# Editing a minibinder against a PRC-barrel domain-containing protein

The target is a PRC-barrel domain-containing protein from Luteipulveratus mongoliensis.

Target sequence: MTTAAGTECDAVRVCNAVELNGRDLVGARVTGVVSSVYVDGSTGDRSLVHVWLMLDGKPVLFHTMSGVRILRSDIEKPYEMAELGGRVVVEESAGEPWDALVGRTITGVARLCPDLGEDGWLLRASGYQMAVMDLGDELVARLWPDASWGNLAVVELF

Starting binder: MSLLREQFERVVRIMREAREQGQPLKIFEEKSPSSRYYVEDLSGERYRIPKWLARPALAYAERQ

Modelled complex:
Amino acid sequence: MTTAAGTECDAVRVCNAVELNGRDLVGARVTGVVSSVYVDGSTGDRSLVHVWLMLDGKPVLFHTMSGVRILRSDIEKPYEMAELGGRVVVEESAGEPWDALVGRTITGVARLCPDLGEDGWLLRASGYQMAVMDLGDELVARLWPDASWGNLAVVELF
Amino acid sequence: MSLLREQFERVVRIMREAREQGQPLKIFEEKSPSSRYYVEDLSGERYRIPKWLARPALAYAERQ
Repeated sequence: MTTAAGTECDAVRVCNAVELNGRDLVGARVTGVVSSVYVDGSTGDRSLVHVWLMLDGKPVLFHTMSGVRILRSDIEKPYEMAELGGRVVVEESAGEPWDALVGRTITGVARLCPDLGEDGWLLRASGYQMAVMDLGDELVARLWPDASWGNLAVVELF
Repeated sequence: MSLLREQFERVVRIMREAREQGQPLKIFEEKSPSSRYYVEDLSGERYRIPKWLARPALAYAERQ
């Protein structure tokens, strides 16, 4: 992992993780999905924090900070966030469209570049396509295509 | 240490320091082209944080 060397200071560093290019996912079978979710103790509101795709049995994290980043990183354990009145739980699901990826092989990846906002990824998996985007540093996934995205530049990675 | 844990621990540290000094927790939103959130410590340093962390921190601070 290359650290910043004086050109752009990223205040958040990825510890104990290896960042991947989206192309590195091609050929892998999705064997499971895991998510972490923040649960507000006063309202019960849920916020998706992270998603891991199990690729050939190995966890690959989808993270948001200035776009969607893809990292080889271990699954987090649940923990209390008592100072904020909530907790992070870990689930063996992330809901649709993530869950429908299980059993499919990733056959292609493209980078998605919106007019406004941060870049994301398009995952192609044997007749199933899913966009993963960073909206306000929140991870959002939807089936592709979806008219609500507006115009997105699609940059194929072969 | 995981990236999630680092972000949470930083916010908690800043909250505790602000509380000890009788200062409000400072969270800022920058909109261009999409929303970005920052927490500011007592020295004036700003650290980017995800929205899912900014919202509960603001809600907690408002309840004080």

All structures and changes in binding described here are computed predictions, not laboratory measurements.

## E6→R + R36→H

With E6→R + R36→H, predicted affinity is essentially unchanged. Binder position 6, in helix 1, only grazes target R13 with either charge. In strand 2, histidine gives up the arginine's salt bridge to target E118, which suggests that this bridge matters little. The starting design remains the current lead.

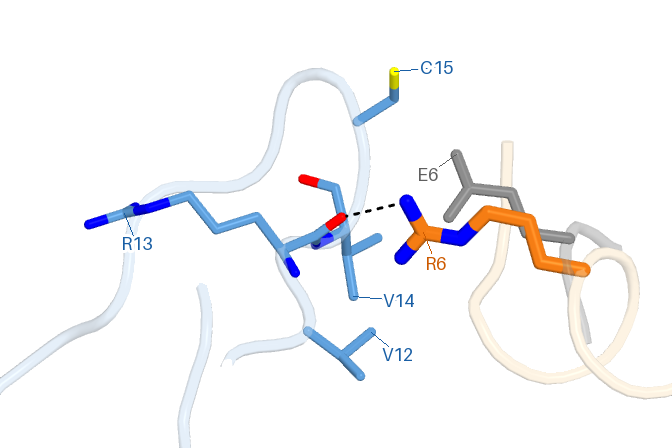
E6→R near target R13, V14 and C15, with the old side chain gray, the new one orange and target residues blue. Each close-up shows one of several predicted models, with close polar atoms joined by dashes; the description keeps to bonds found in a majority of the models.

## F8→Y + P50→K

F8→Y + P50→K gives higher predicted affinity and becomes the current lead. In helix 1, tyrosine keeps the ring against target M81 and L84 and adds hydrogen bonds to the backbone of A82 and E83. The loop proline hardly reaches the target, whereas lysine hydrogen-bonds to T64 and pairs with acidic D137. Either set of new polar contacts could explain the gain.

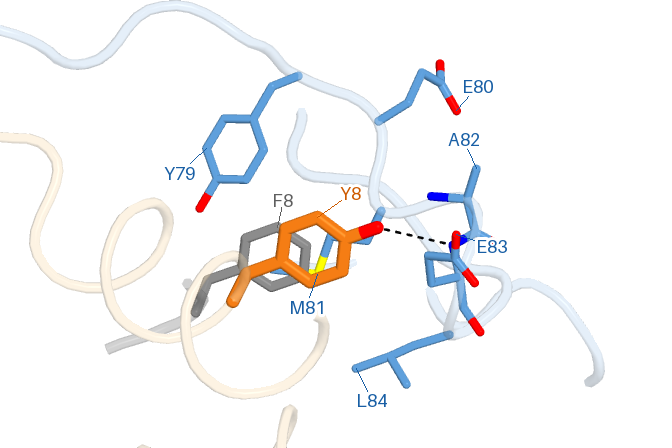
F8→Y beside target M81, A82, E83 and L84.

## Y8→F + W52→F

Predicted affinity holds about level for Y8→F + W52→F, so the current lead stays. Binder position 8 loses its hydrogen bonds but keeps its packing. In helix 2, F52 still lies against target Y38, S47 and V49, though no longer E138. Plain aromatic rings appear to supply much of what both sites need.

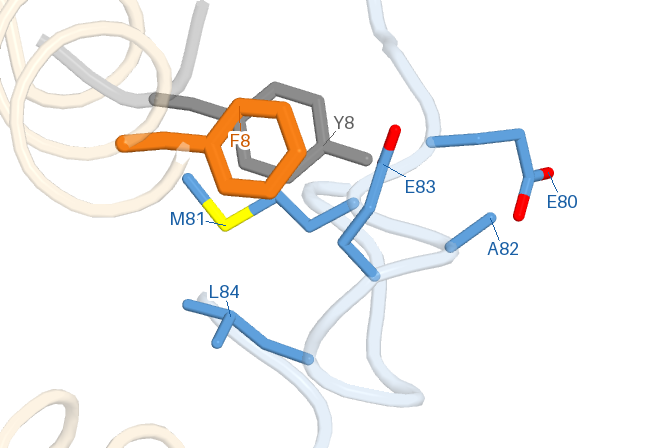
Y8→F with target residues E80 to L84.

## M1→H + S35→V

The M1→H + S35→V mutant has higher predicted affinity, and both edits carry forward. At the binder's N-terminus, histidine drops methionine's faint contacts. Loop residue 35 goes from skimming target G136 to resting on it. Valine plausibly suits the backbone that a glycine leaves exposed, although its effect is not isolated.

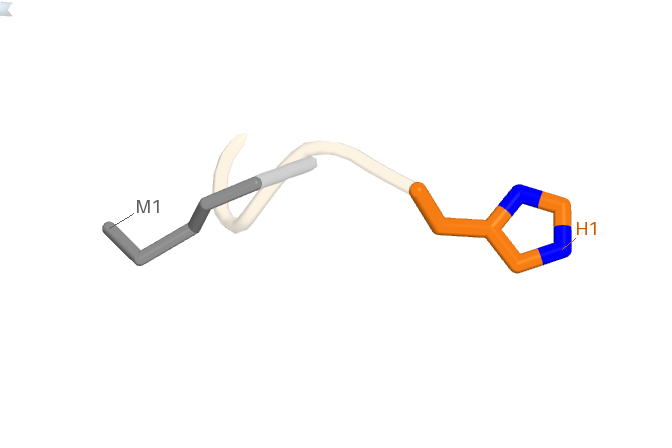
M1→H, with the old binder overlaid on the new pose and no target residue near enough to draw.

## I49→E + L53→W

For I49→E + L53→W, predicted affinity is far lower, and the current lead stands. Tryptophan in helix 2 makes fuller contact with target M81 and L84, but the binder's V35 leaves G136 and its K50 loses the bridge to D137. Loop residue E49 also puts a negative charge near target D137. Repulsion, added bulk or both may be responsible.

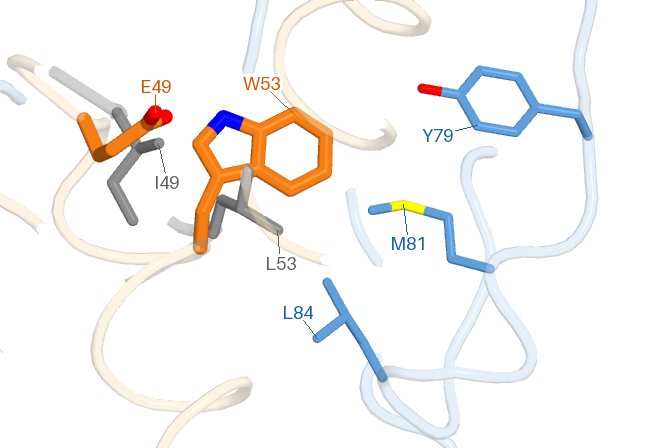
L53→W and I49→E, shown with target Y79, M81 and L84.

## Y8→L + Y37→R

Y8→L + Y37→R sharply lowers predicted affinity and is discarded. Leucine still meets target M81 and L84 but has neither a ring nor a hydroxyl for the nearby backbone. In strand 2, arginine loses tyrosine's light touch on target D137. The binder also shifts its pose, so the damage may extend beyond either site.

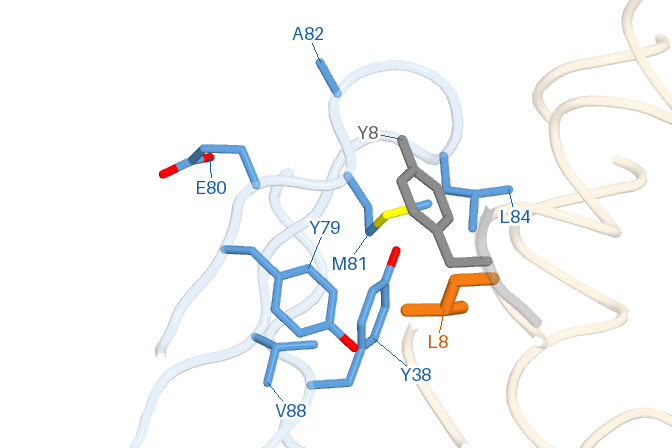
Y8→L among target Y38, Y79, M81, L84 and V88.

## K31→R + P56→A

Predicted affinity is higher with K31→R + P56→A, making this mutant the current lead. Loop position 31 has no lasting target contact before or after, and both residues at 56 sit against target Y38, so local contacts do not explain the gain. Replacing proline may relax helix 2. The pose moves, bringing binder L4 onto target E76 and M81, and binder Y8 onto Y79.

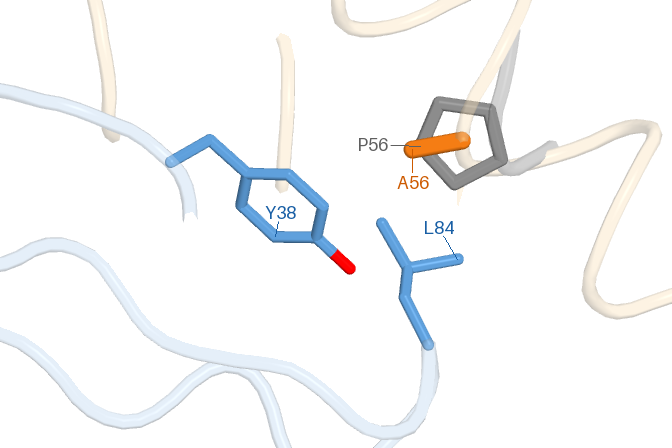
P56→A next to target Y38 and L84.

## S34→R + Y37→R

S34→R + Y37→R is dropped, with much lower predicted affinity. Loop residue 34 trades a hydrogen bond to target E118 for a salt bridge, while residue 37 trades packing on target D137 for a hydrogen bond to the G136 backbone. Elsewhere, binder L4 and Y8 lose some packing, which may outweigh the new polar contacts.

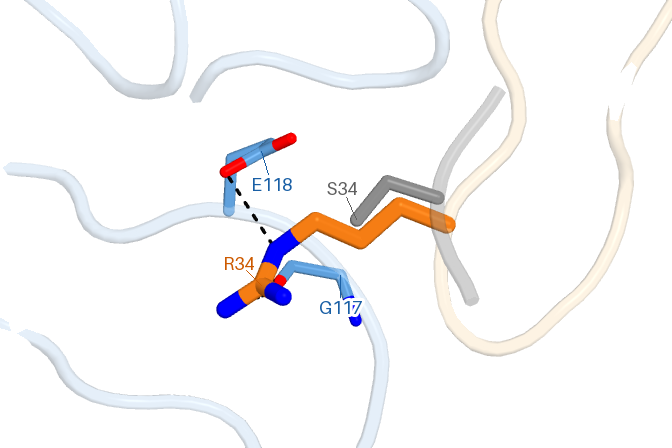
S34→R beside target G117 and E118.

## V35→A + R48→W

V35→A + R48→W lowers predicted affinity, leaving the current lead in place. Alanine still covers target G136. In strand 3, however, arginine lies along target M65 and hydrogen-bonds to S66, while tryptophan finds no stable partner. Losing that flexible, polar reach is a likely cause, though binder L4 also changes partners.

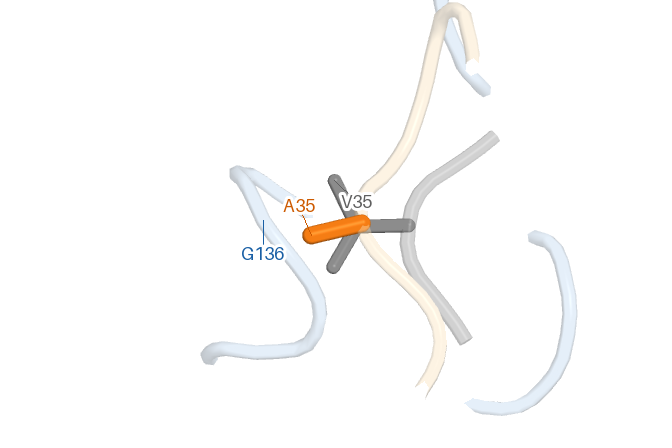
V35→A against target G136.

## Y8→F + A57→V

Y8→F + A57→V makes little difference to predicted affinity and is not kept. Phenylalanine loses the hydrogen bonds to target E83 and the contact with Y79, while valine in helix 2 fits against target L84 more closely than alanine. The effects may cancel, or both may be small.

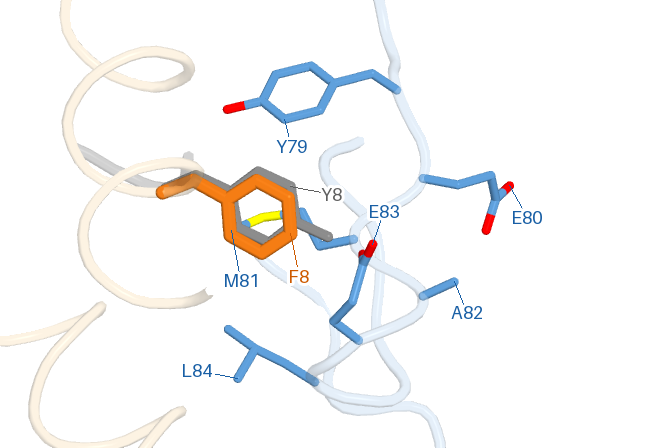
Y8→F alongside target Y79, M81, E83 and L84.

## Y37→G + R48→T

Predicted affinity falls steeply with Y37→G + R48→T, and neither edit is retained. Both strand positions lose their target partners: D137 for residue 37, and M65 and S66 for residue 48. The pose also changes. The new residues are probably too short to reach, and glycine may loosen the binder's sheet.

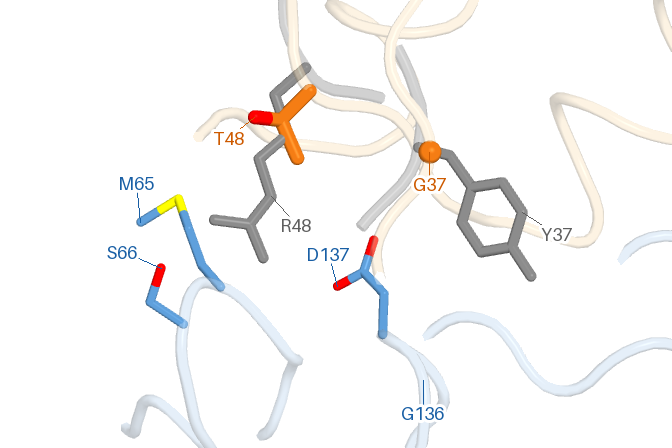
R48→T and Y37→G with target M65, S66, G136 and D137.

## K51→R + R63→H

The K51→R + R63→H mutant has far lower predicted affinity and is set aside. Both positions lie in helix 2. R51 preserves the backbone hydrogen bond to target D137 and the salt bridge to E138, but not lysine's packing against them. H63, shorter and mostly neutral, loses the salt bridge to target D40 and the hydrogen bond to S42. Either loss could account for the drop.

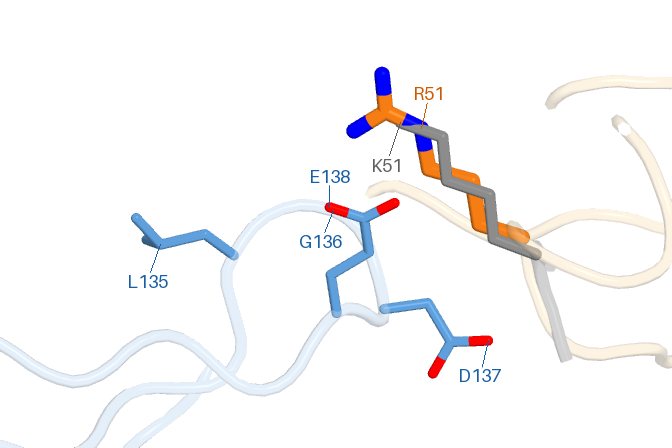
K51→R beside target residues L135 to E138.

## V12→A + Y60→Q

V12→A + Y60→Q raises predicted affinity and takes over as the current lead. Alanine in helix 1 keeps valine's contact with target E83, while glutamine in helix 2 keeps target L84 but releases E83. Trimming bulk may let the helices settle: binder L53 and A56 now meet L84, and Y8 regains its hydrogen bond to the backbone of target A82.

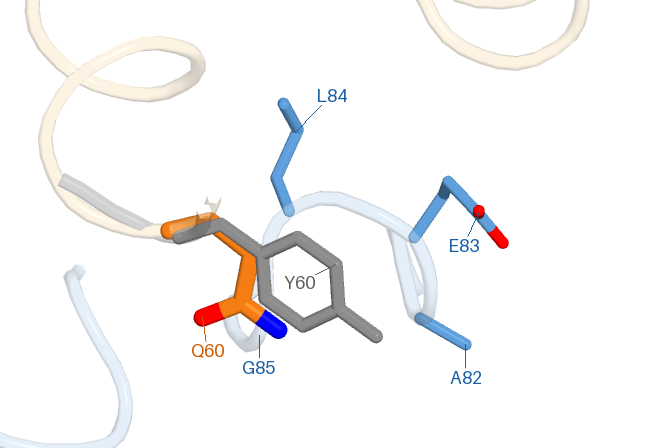
Y60→Q near target residues A82 to G85.

## L4→I + Q7→I

With L4→I + Q7→I, predicted affinity is much lower, so the current lead is unchanged. In helix 1, leucine nestles among target E76, M81 and V88, whereas isoleucine meets V49 and H50 instead. Binder position 7 has no persistent contact either way. This points tentatively to side-chain shape at position 4, since isoleucine branches closer to the backbone.

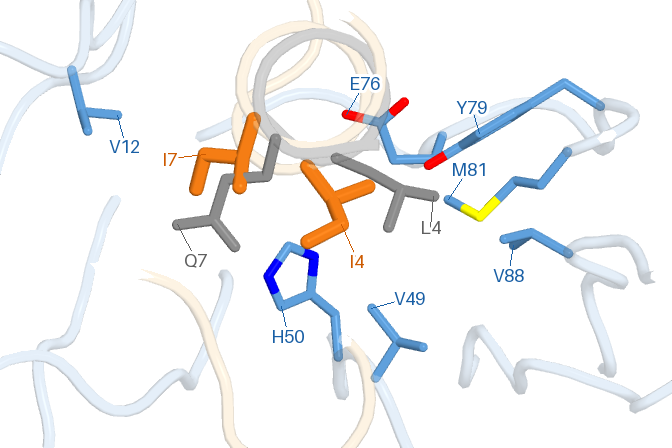
L4→I and Q7→I with target V49, H50, E76, M81 and V88.

## A12→N + W52→Y

A12→N + W52→Y brings a large fall in predicted affinity and goes no further. Asparagine maintains the contact with target E83. Tyrosine leaves tryptophan's hydrophobic site on target Y38, V49 and M81 for polar S47 and E138, and the binder repositions. Since phenylalanine is tolerated at 52 in an earlier mutant, the hydroxyl may matter more than ring size, though N12 could contribute.

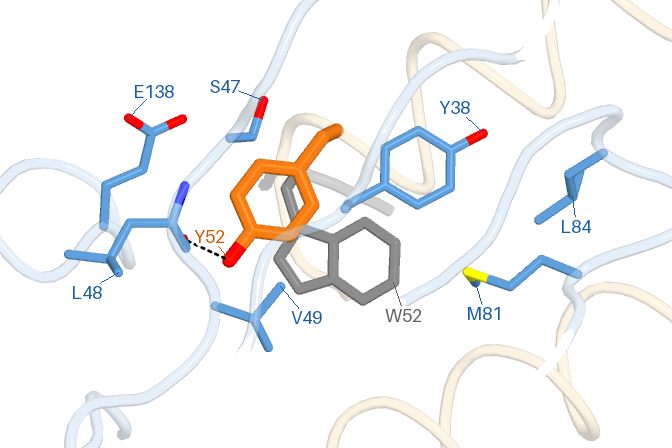
W52→Y among target Y38, S47, V49, M81 and E138.

## H1→R + Y8→F

Predicted affinity is lower for H1→R + Y8→F, and the current lead holds. Neither residue at position 1 engages the target steadily. F8 gives up target Y79 and the hydrogen bonds to the A82 and E83 backbone. Because Y8→F also appears in two neutral mutants, the hydroxyl may matter more in this setting, or R1 may carry a cost that the contacts do not show.

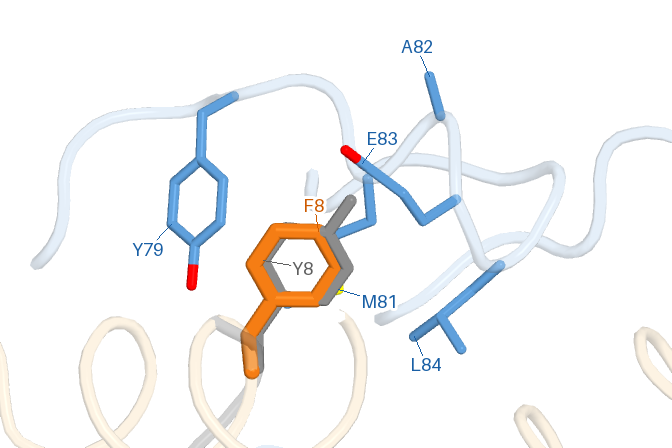
Y8→F next to target Y79, M81, A82, E83 and L84.

## The resulting design

The best design carries M1→H + F8→Y + V12→A + K31→R + S35→V + P50→K + P56→A + Y60→Q. Its predicted affinity is far higher than that of the starting binder, and its interface is modelled with confidence.

Final sequence: HSLLREQYERVARIMREAREQGQPLKIFEERSPSVRYYVEDLSGERYRIKKWLARAALAQAERQ

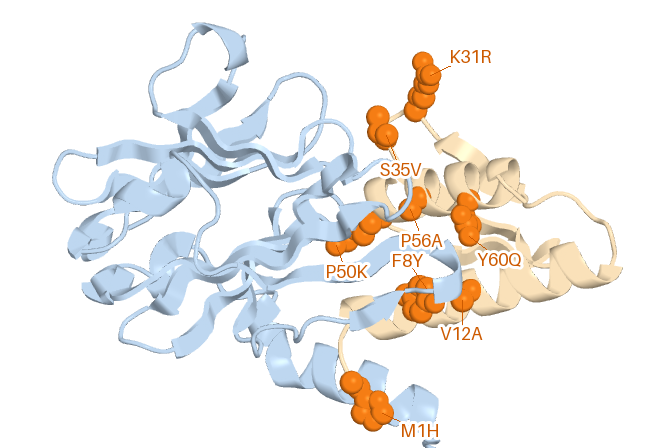
The whole final complex, with the target pale blue, the binder pale orange and side chains that differ from the start as orange spheres.

## What this target wants from a binder

The predictions favor two helices covering the target's hydrophobic patch of Y38, V49, Y79, M81, L84 and V88. On the binder, that means leucine at 4, tryptophan or possibly phenylalanine at 52, and an aromatic ring at 8. Tyrosine is the safer choice there because it also hydrogen-bonds to the target backbone. Alanine at 12 and 56 and glutamine at 60 fit around this core.

At the polar, largely acidic rim, the predictions favor long basic side chains in specific places: binder R48 at target M65 and S66, K50 at H63 and T64, K51 at D137 and E138, and R63 at D40 and S42. Binder V35 and Y37 add packing over target G136 and D137.

Every edit is tested in a pair, so individual preferences remain inferences. Lower predicted affinity accompanies isoleucine at 4, leucine at 8, tyrosine at 52, an acid at 49 combined with bulk at 53, and each tested replacement of Y37, R48, K51 or R63. The predictions also argue against adding a salt bridge at the expense of packing around the core.